# Redesigning a nanobody against a PF12512 family protein

The target is a PF12512 family protein from Burkholderiaceae.

Target sequence: MNEYTITDIENAINYWRSRQAATDDFAVCPRARVLADVYGPMIYHQRERVDARNLTAEQNEAIGLALAQKELF

Starting nanobody, numbered sequentially: QVQLQESGGGLVQAGGSLRLSCAASAAIYSDYYVGWYRQAPGKERAAAAAAFPNGYTYAADSVKGRFTISRDNAKNTVYLQMNSLKPEDTAVYYCAAGWIPTQPPDYWGQGTQVTVSS

Backbone model:
């Protein structure tokens, strides 16, 4: 079973936000946005974990890429 | 350009109610949570409540049950309904937009004063 913690979700959101922070313009961050849809319900329901099988392909990709890059530094 | 614009602050008696409004730019409203931080005299700004674009909400323990946050998607506006107000709710209330309510937001409004008299 592959689960993500709320900390994993927060780290993934922050990873994608940091990649968009380099501009003076208000940039849309699509990967952070799809992860906000995971995060909001977790905060509201006070969930510490989410099952990856309950996430969309886009959400899983965004988390997976962010966590893989975190492993490098 | 103004990204977040608050209104609705003022003076109210303890036990009373106020409704704050925050009009947000379309780009912010569509992607960011929009919510409210407050700063009481001599204290740091602290998150009070936030509304995510998908409708889920966050509220700090100190305001749960008394403050209700809502969104009007037609107006790109977030409302904070504050009920059962106490003198300790006296603060400058800032509209804010970000991604994680317990971390610093990316955008701030100008702030609106709420004063609750005993």
């Amino acid at each position: 079973m592959n689960e993500y913690t709320i900390t994993d979700i927060e780290n993934a959101i922050n990873y994608w936000r940091s990649r968009q922070a380099a501009t003076d313009d208000f940039a849309v961050c699509p990967r952070a946005r799809v992860l906000a849809d995971v995060y909001g319900p977790m905060i509201y329901h006070q969930r510490e974990r989410v099952d990856a099988r309950n996430l969309t392909a886009e959400q899983n990709e965004a988390i997976g890429l962010a966590l893989a890059q975190k492993e490098l530094f | 350009q103004v990204q977040l614009q608050e209104s609705g602050g003022g003076l109210v008696q303890a036990g009373g109610s106020l409704r704050l409004s925050c009009a947000a730019s379309a780009a912010i409203y569509s992607d960011y949570y929009v919510g409210w931080y407050r700063q009481a005299p001599g204290k740091e700004r602290a998150a009070a409540a936030a509304a995510f674009p998908n409708g889920y909400t966050y509220a700090a323990d100190s305001v749960k049950g008394r403050f209700t946050i809502s969104r009007d998607n037609a107006k790109n506006t977030v409302y904070l309904q504050m009920n059962s107000l106490k003198p300790e709710d006296t603060a400058v209330y800032y509209c804010a937009a970000g991604w994680i309510p317990t971390q610093p937001p990316d955008y701030w409004g100008q702030g609106t004063q709420v004063t609750v008299s005993s």

All structures and binding effects here are computed predictions, not measurements.

## Round 1: S30R and F52W

The binder's Ser30, in CDR1, makes a backbone hydrogen bond with target Arg33, while Phe52, in CDR2, rests against target Tyr39 and Gly40. How do S30R and F52W alter recognition of the target?

Prediction: recognition improves, and the pair becomes the baseline.

Arg30 only grazes Arg33, but Trp52 extends to target Ile43, and binder Tyr32 and Trp99 both pick up target Val28. The larger ring may help, though neither substitution is tested alone.

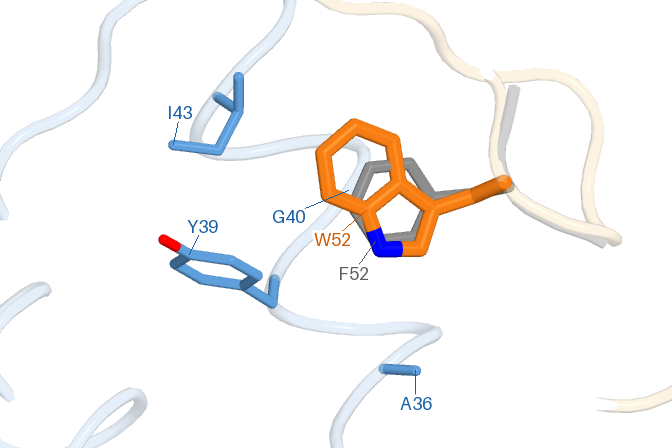
F52W beside target Tyr39, Gly40 and Ile43, with the old side chain gray, the new one orange and target residues blue. In every panel, a dashed line is a polar contact in that particular model; a bond that most other predictions lack is treated as absent in the text.

## Round 2: W99L

Trp99, in the binder's CDR3, lies across target Ile13, Arg17, Val28, Ala32, Arg33 and Ala36. True or false: W99L changes binding very little.

Prediction: false; binding deteriorates sharply.

No reliable bound structure emerges. In this baseline, leucine probably leaves too much of the patch uncovered.

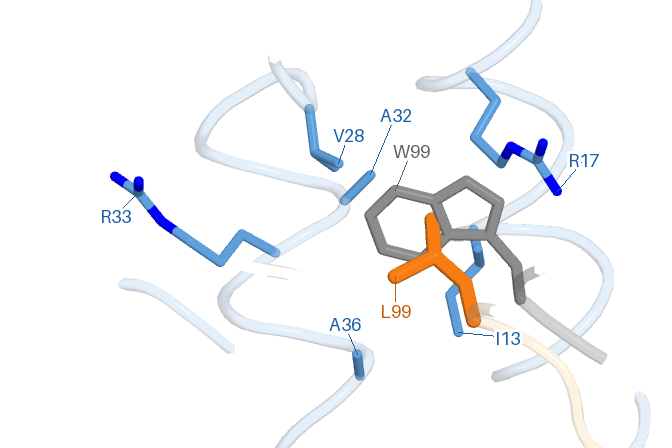
W99L with target Ile13, Arg17, Val28 and Ala36.

## Round 3: Y107F

Binder Tyr107, at the end of CDR3, has no consistent target contact in this baseline. Would Y107F strengthen the grip?

Prediction: no, binding stays roughly where it was.

Phe107 meets target Phe26, with no evident benefit. The baseline keeps tyrosine.

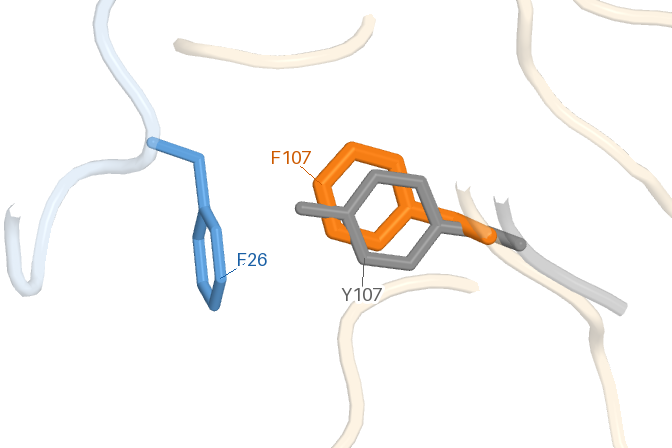
Y107F next to target Phe26.

## Round 4: W99V

Binder Trp99 still spans the patch that includes target Ile13, Val28 and Ala36. I need a binder at least as good as the baseline. Does W99V clear that bar?

Prediction: no, it falls far short.

The complex cannot be modelled with confidence. Short, branched valine likely lacks the reach to replace the ring.

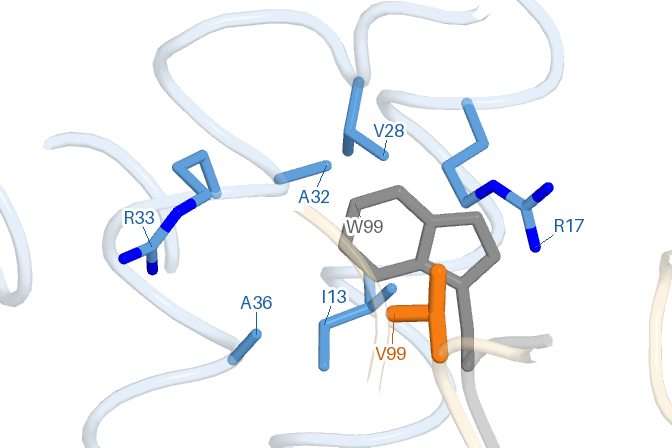
W99V with target Ile13, Arg17, Val28 and Ala36.

## Round 5: V34M, W99L and P101L

In the binder, Val34 of CDR1 has no regular target contact, Trp99 covers its broad patch, and Pro101 of CDR3 leans on target Tyr39. Do V34M, W99L and P101L make the binder less effective?

Prediction: no, more effective. All three enter the baseline.

Leu99 retains target Ile13, Arg17 and Val28. Leu101 reaches Ile43 and makes a backbone hydrogen bond with Tyr39, while Met34 stays out of contact. Binder Ile100 trades Tyr39 for Asn14, and binder Asp31 hydrogen-bonds to Val28's backbone.

Since W99L fares badly alone, its companions apparently compensate. Replacing proline frees a backbone NH and may let the loop settle differently, but that effect is not isolated.

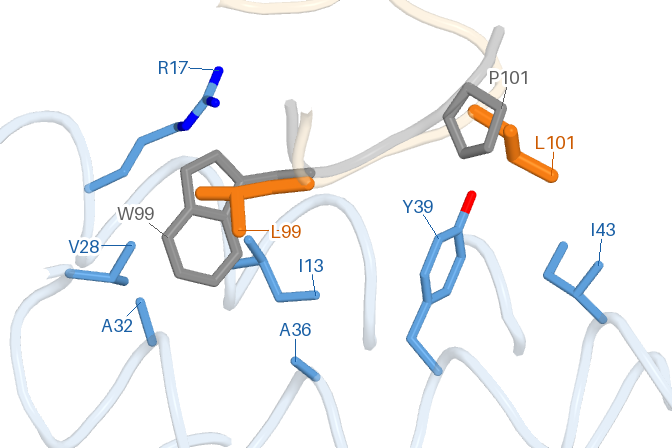
W99L and P101L among target Ile13, Arg17, Val28, Tyr39 and Ile43.

## Round 6: Y56G

The binder's Tyr56, in CDR2, covers target Gly40, Pro41 and Tyr44. What does Y56G do to recognition?

Prediction: recognition worsens, so tyrosine stays.

Gly56 only skims Gly40 and Tyr44. Binder Asn54 moves against target Asp37 and Pro41, but this apparently cannot replace the surface a ring buries.

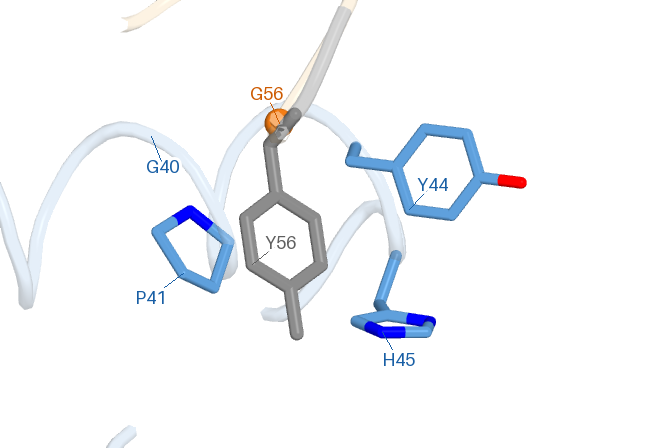
Y56G opposite target Gly40, Pro41 and Tyr44.

## Round 7: A27S

Binder Ala27, in CDR1, touches target Phe26. True or false: A27S makes little difference to binding.

Prediction: true. The baseline keeps alanine.

Ser27 hydrogen-bonds to the backbone of target Asp25 instead, which looks like an even trade for the small nonpolar contact.

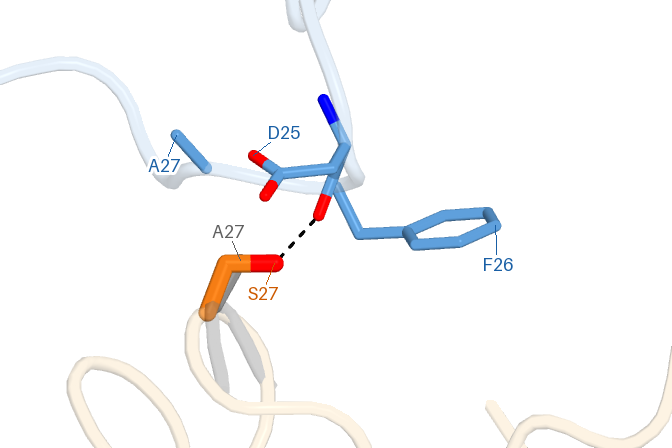
A27S near target Asp25 and Phe26.

## Round 8: M34I and W52F

Binder Met34 makes no steady target contact, and Trp52 sits against target Tyr39, Gly40 and Ile43. Would M34I with W52F tighten the grip?

Prediction: no, binding is about the same, and neither is kept.

Ile34 also stays clear of the target, and Phe52 touches the same residues as tryptophan, suggesting either ring can serve here. Binder Arg30 gains a salt bridge with target Asp24, while Ile100 loses target Asn14.

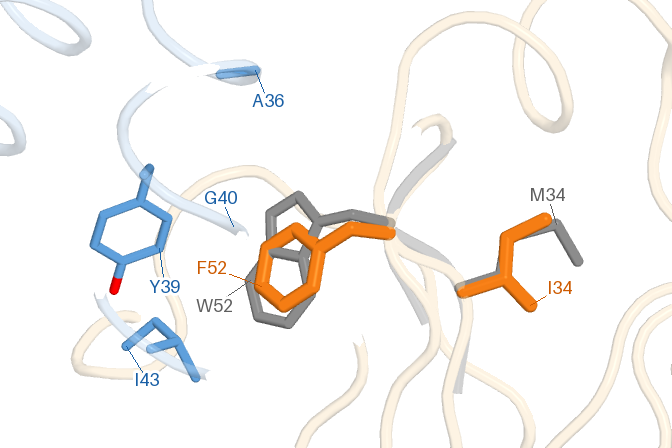
W52F and M34I, with target Tyr39, Gly40 and Ile43.

## Round 9: L101S

Binder Leu101 contacts target Ile43 and makes a backbone hydrogen bond with Tyr39. I want to match or beat the baseline. Does L101S qualify?

Prediction: no, it misses by a wide margin.

The binder's placement becomes uncertain. Serine could offer the same backbone bond, so the loss probably reflects the missing nonpolar side chain.

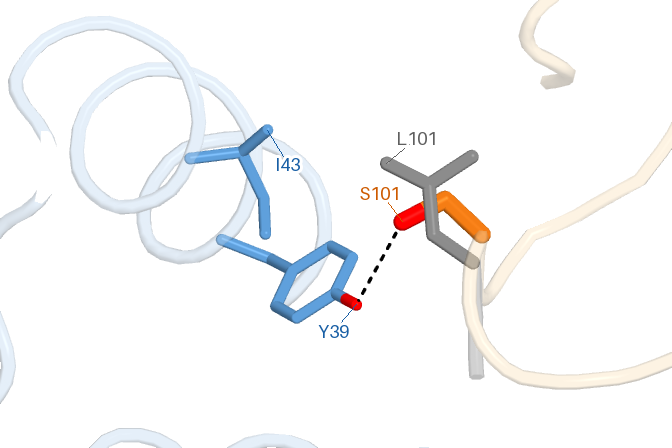
L101S beside target Tyr39 and Ile43.

## Round 10: W52K

The binder's Trp52 lies over target Tyr39, Gly40 and Ile43. Does W52K render the binder less effective?

Prediction: yes, much less effective.

No convincing complex forms. Glycine leaves an open spot on the target helix that a flat ring can cover, and flexible, charged lysine likely suits it poorly.

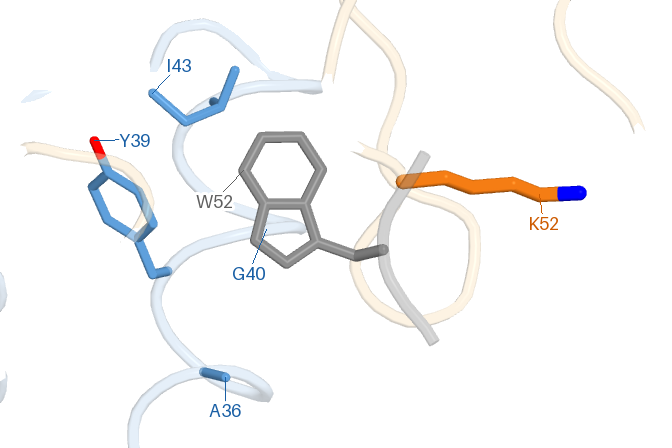
W52K laid onto the baseline's pose, with target Tyr39, Gly40 and Ile43.

## Round 11: T102S

Thr102, in the binder's CDR3, just brushes target Glu10 and Tyr39. How does T102S affect recognition?

Prediction: recognition is essentially unchanged, and threonine stays.

Ser102 makes the same light contacts, so threonine's methyl group seems to contribute little.

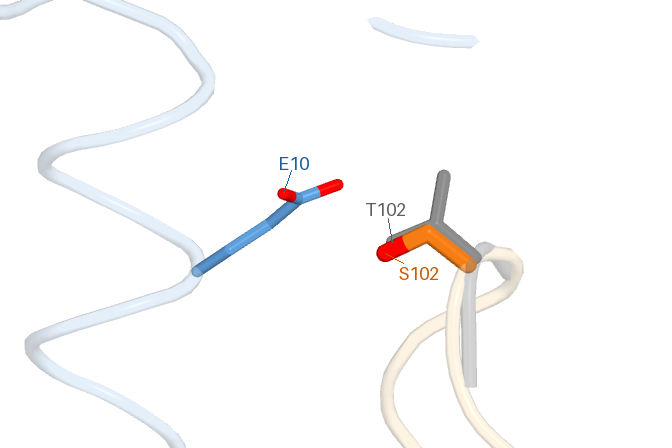
T102S near target Glu10.

## Round 12: N54L, L99P and I100L

Binder Asn54, in CDR2, lightly touches target Asp37 and Pro41. Leu99 meets target Ile13, Arg17 and Val28, and Ile100 meets Glu10, Ile13 and Asn14. True or false: N54L, L99P and I100L together leave binding much as it is.

Prediction: false; binding drops steeply.

There is no dependable structure to inspect. Proline may distort CDR3, and Leu54 would put a nonpolar group near an acid, but the effects cannot be separated.

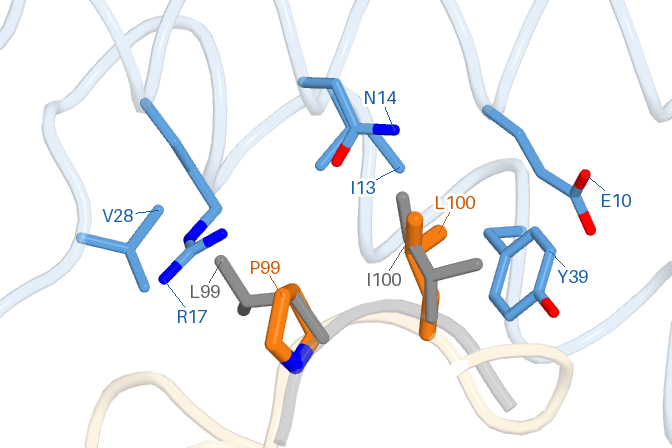
I100L and L99P with target Glu10, Ile13, Asn14, Arg17 and Val28.

## Round 13: A27G, Y32N and L101R

In the binder's CDR1, Ala27 touches target Phe26 and Tyr32 touches Val28. Leu101 engages target Tyr39 and Ile43. Would A27G, Y32N and L101R give a firmer hold?

Prediction: no, they weaken it greatly.

The binding arrangement is unresolved. Each substitution removes a side chain suited to hydrophobic contact, so any or all could be responsible.

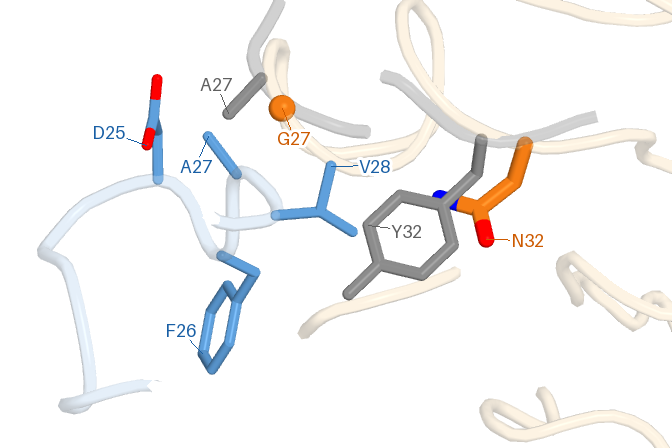
A27G and Y32N by target Asp25, Phe26 and Val28.

## Round 14: R30N and L101D

Binder Arg30 makes a backbone hydrogen bond with target Arg33, and Leu101 sits by target Tyr39 and Ile43. I need at least baseline performance. Does R30N with L101D deliver?

Prediction: no, it falls well short.

This variant yields no trustworthy complex. Aspartate beside hydrophobic Ile43 is the likelier culprit, given serine's result at 101, though R30N may contribute.

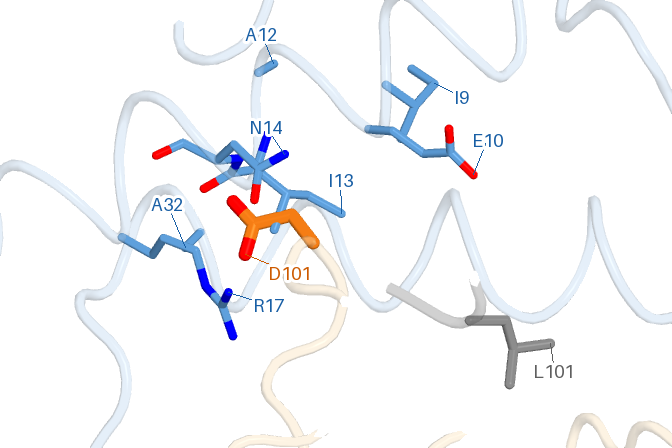
L101D laid onto the baseline's pose, with target residues including Glu10, Ile13, Asn14 and Arg17.

## Round 15: L99F and Q103S

In the binder's CDR3, Leu99 contacts target Ile13, Arg17 and Val28, while Gln103 grazes Asn14 and Arg17. Do L99F and Q103S reduce the binder's effectiveness?

Prediction: yes, it is less effective, and both are dropped.

Phe99 adds target Ala32 and Ala36, but Ser103 loses contact. Binder Ile100 shifts from Asn14 to Tyr39, binder Ala27 leaves Phe26, and Asp31 loses its bond to Val28's backbone. Either the bulkier ring or the shorter polar side chain could have unsettled the fit.

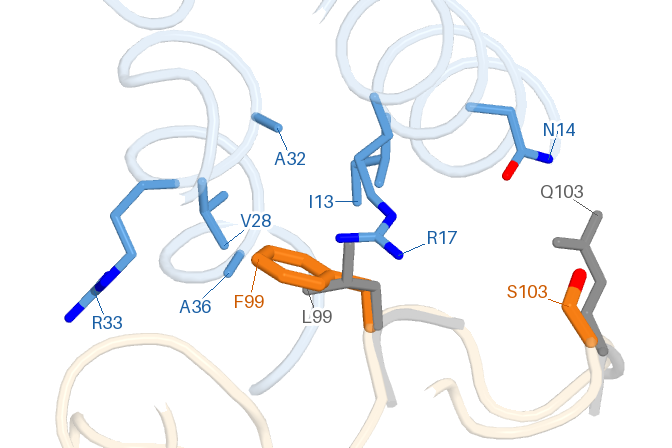
L99F and Q103S among target Ile13, Asn14, Arg17, Val28 and Ala36.

## Round 16: Y107F

In the present baseline, binder Tyr107 rests against target Phe26. How does Y107F alter recognition now?

Prediction: recognition improves, and Phe107 joins the baseline.

The ring keeps Phe26, while binder Ala27 moves from Phe26 to the target's Asp25 and Ala27. Losing the hydroxyl may favor the aromatic pairing now that round 5 has reshaped CDR3, although the contacts do not fully explain the difference from round 3.

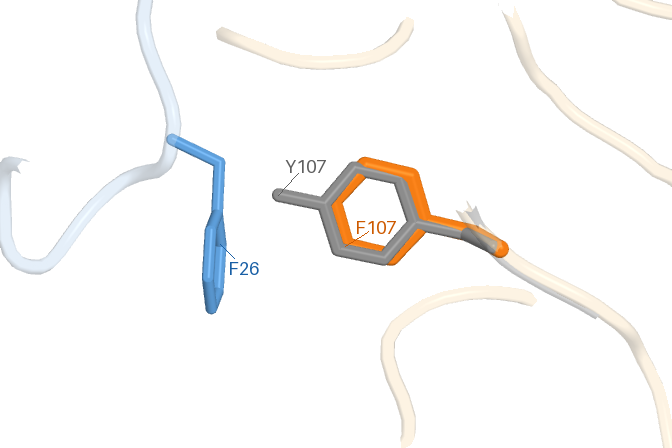
Y107F next to target Phe26.

## Round 17: D106E and F107W

In the binder's CDR3, Asp106 forms a salt bridge with target Arg17, and Phe107 contacts target Phe26. True or false: D106E with F107W hardly changes binding.

Prediction: false; binding deteriorates, so neither is kept.

Glu106 preserves the salt bridge and lies against Arg17, and Trp107 still meets Phe26. The only lost contact is between binder Ala27 and target Ala27. Crowding is possible, but the contacts offer no clear explanation.

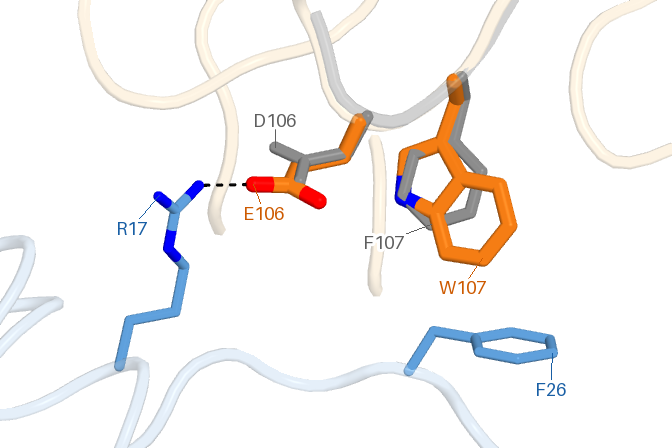
D106E and F107W facing target Arg17 and Phe26.

## The final design

The best design comes from round 16 and carries S30R, V34M, F52W, W99L, P101L and Y107F. It is predicted to bind far better than the start, with a confidently modelled interface.

Final sequence: QVQLQESGGGLVQAGGSLRLSCAASAAIYRDYYMGWYRQAPGKERAAAAAAWPNGYTYAADSVKGRFTISRDNAKNTVYLQMNSLKPEDTAVYYCAAGLILTQPPDFWGQGTQVTVSS

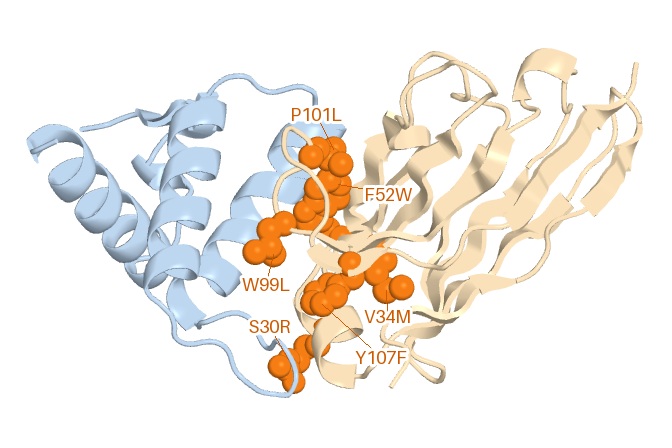
The final complex, with the target pale blue, the binder pale orange and side chains that differ from the start as orange spheres.

## What this target wants from a binder

Along the target helix bearing Tyr39, Gly40, Ile43 and Tyr44, the predictions favor nonpolar coverage: tryptophan or phenylalanine at binder position 52, tyrosine at 56 and leucine at 101. Target Ile13 is covered by binder Leu99 and Ile100, with leucine at 99 favored only in the company of Met34 and Leu101. Target Phe26 suits phenylalanine at 107 in the final setting.

Polar contacts frame these patches in the final model. Binder Asp31 and Asp106 form salt bridges with target Arg33 and Arg17, respectively, and binder Gln103 hydrogen-bonds to Asn14 and Arg17. Binder positions 27 and 102 tolerate serine.

The predictions disfavor lysine at 52, glycine at 56, polar or charged residues at 101, and shrinking Trp99 on its own. They also warn against assuming that bigger is better, since the variants that enlarge 99 from leucine, or 106 and 107 together, both lose ground.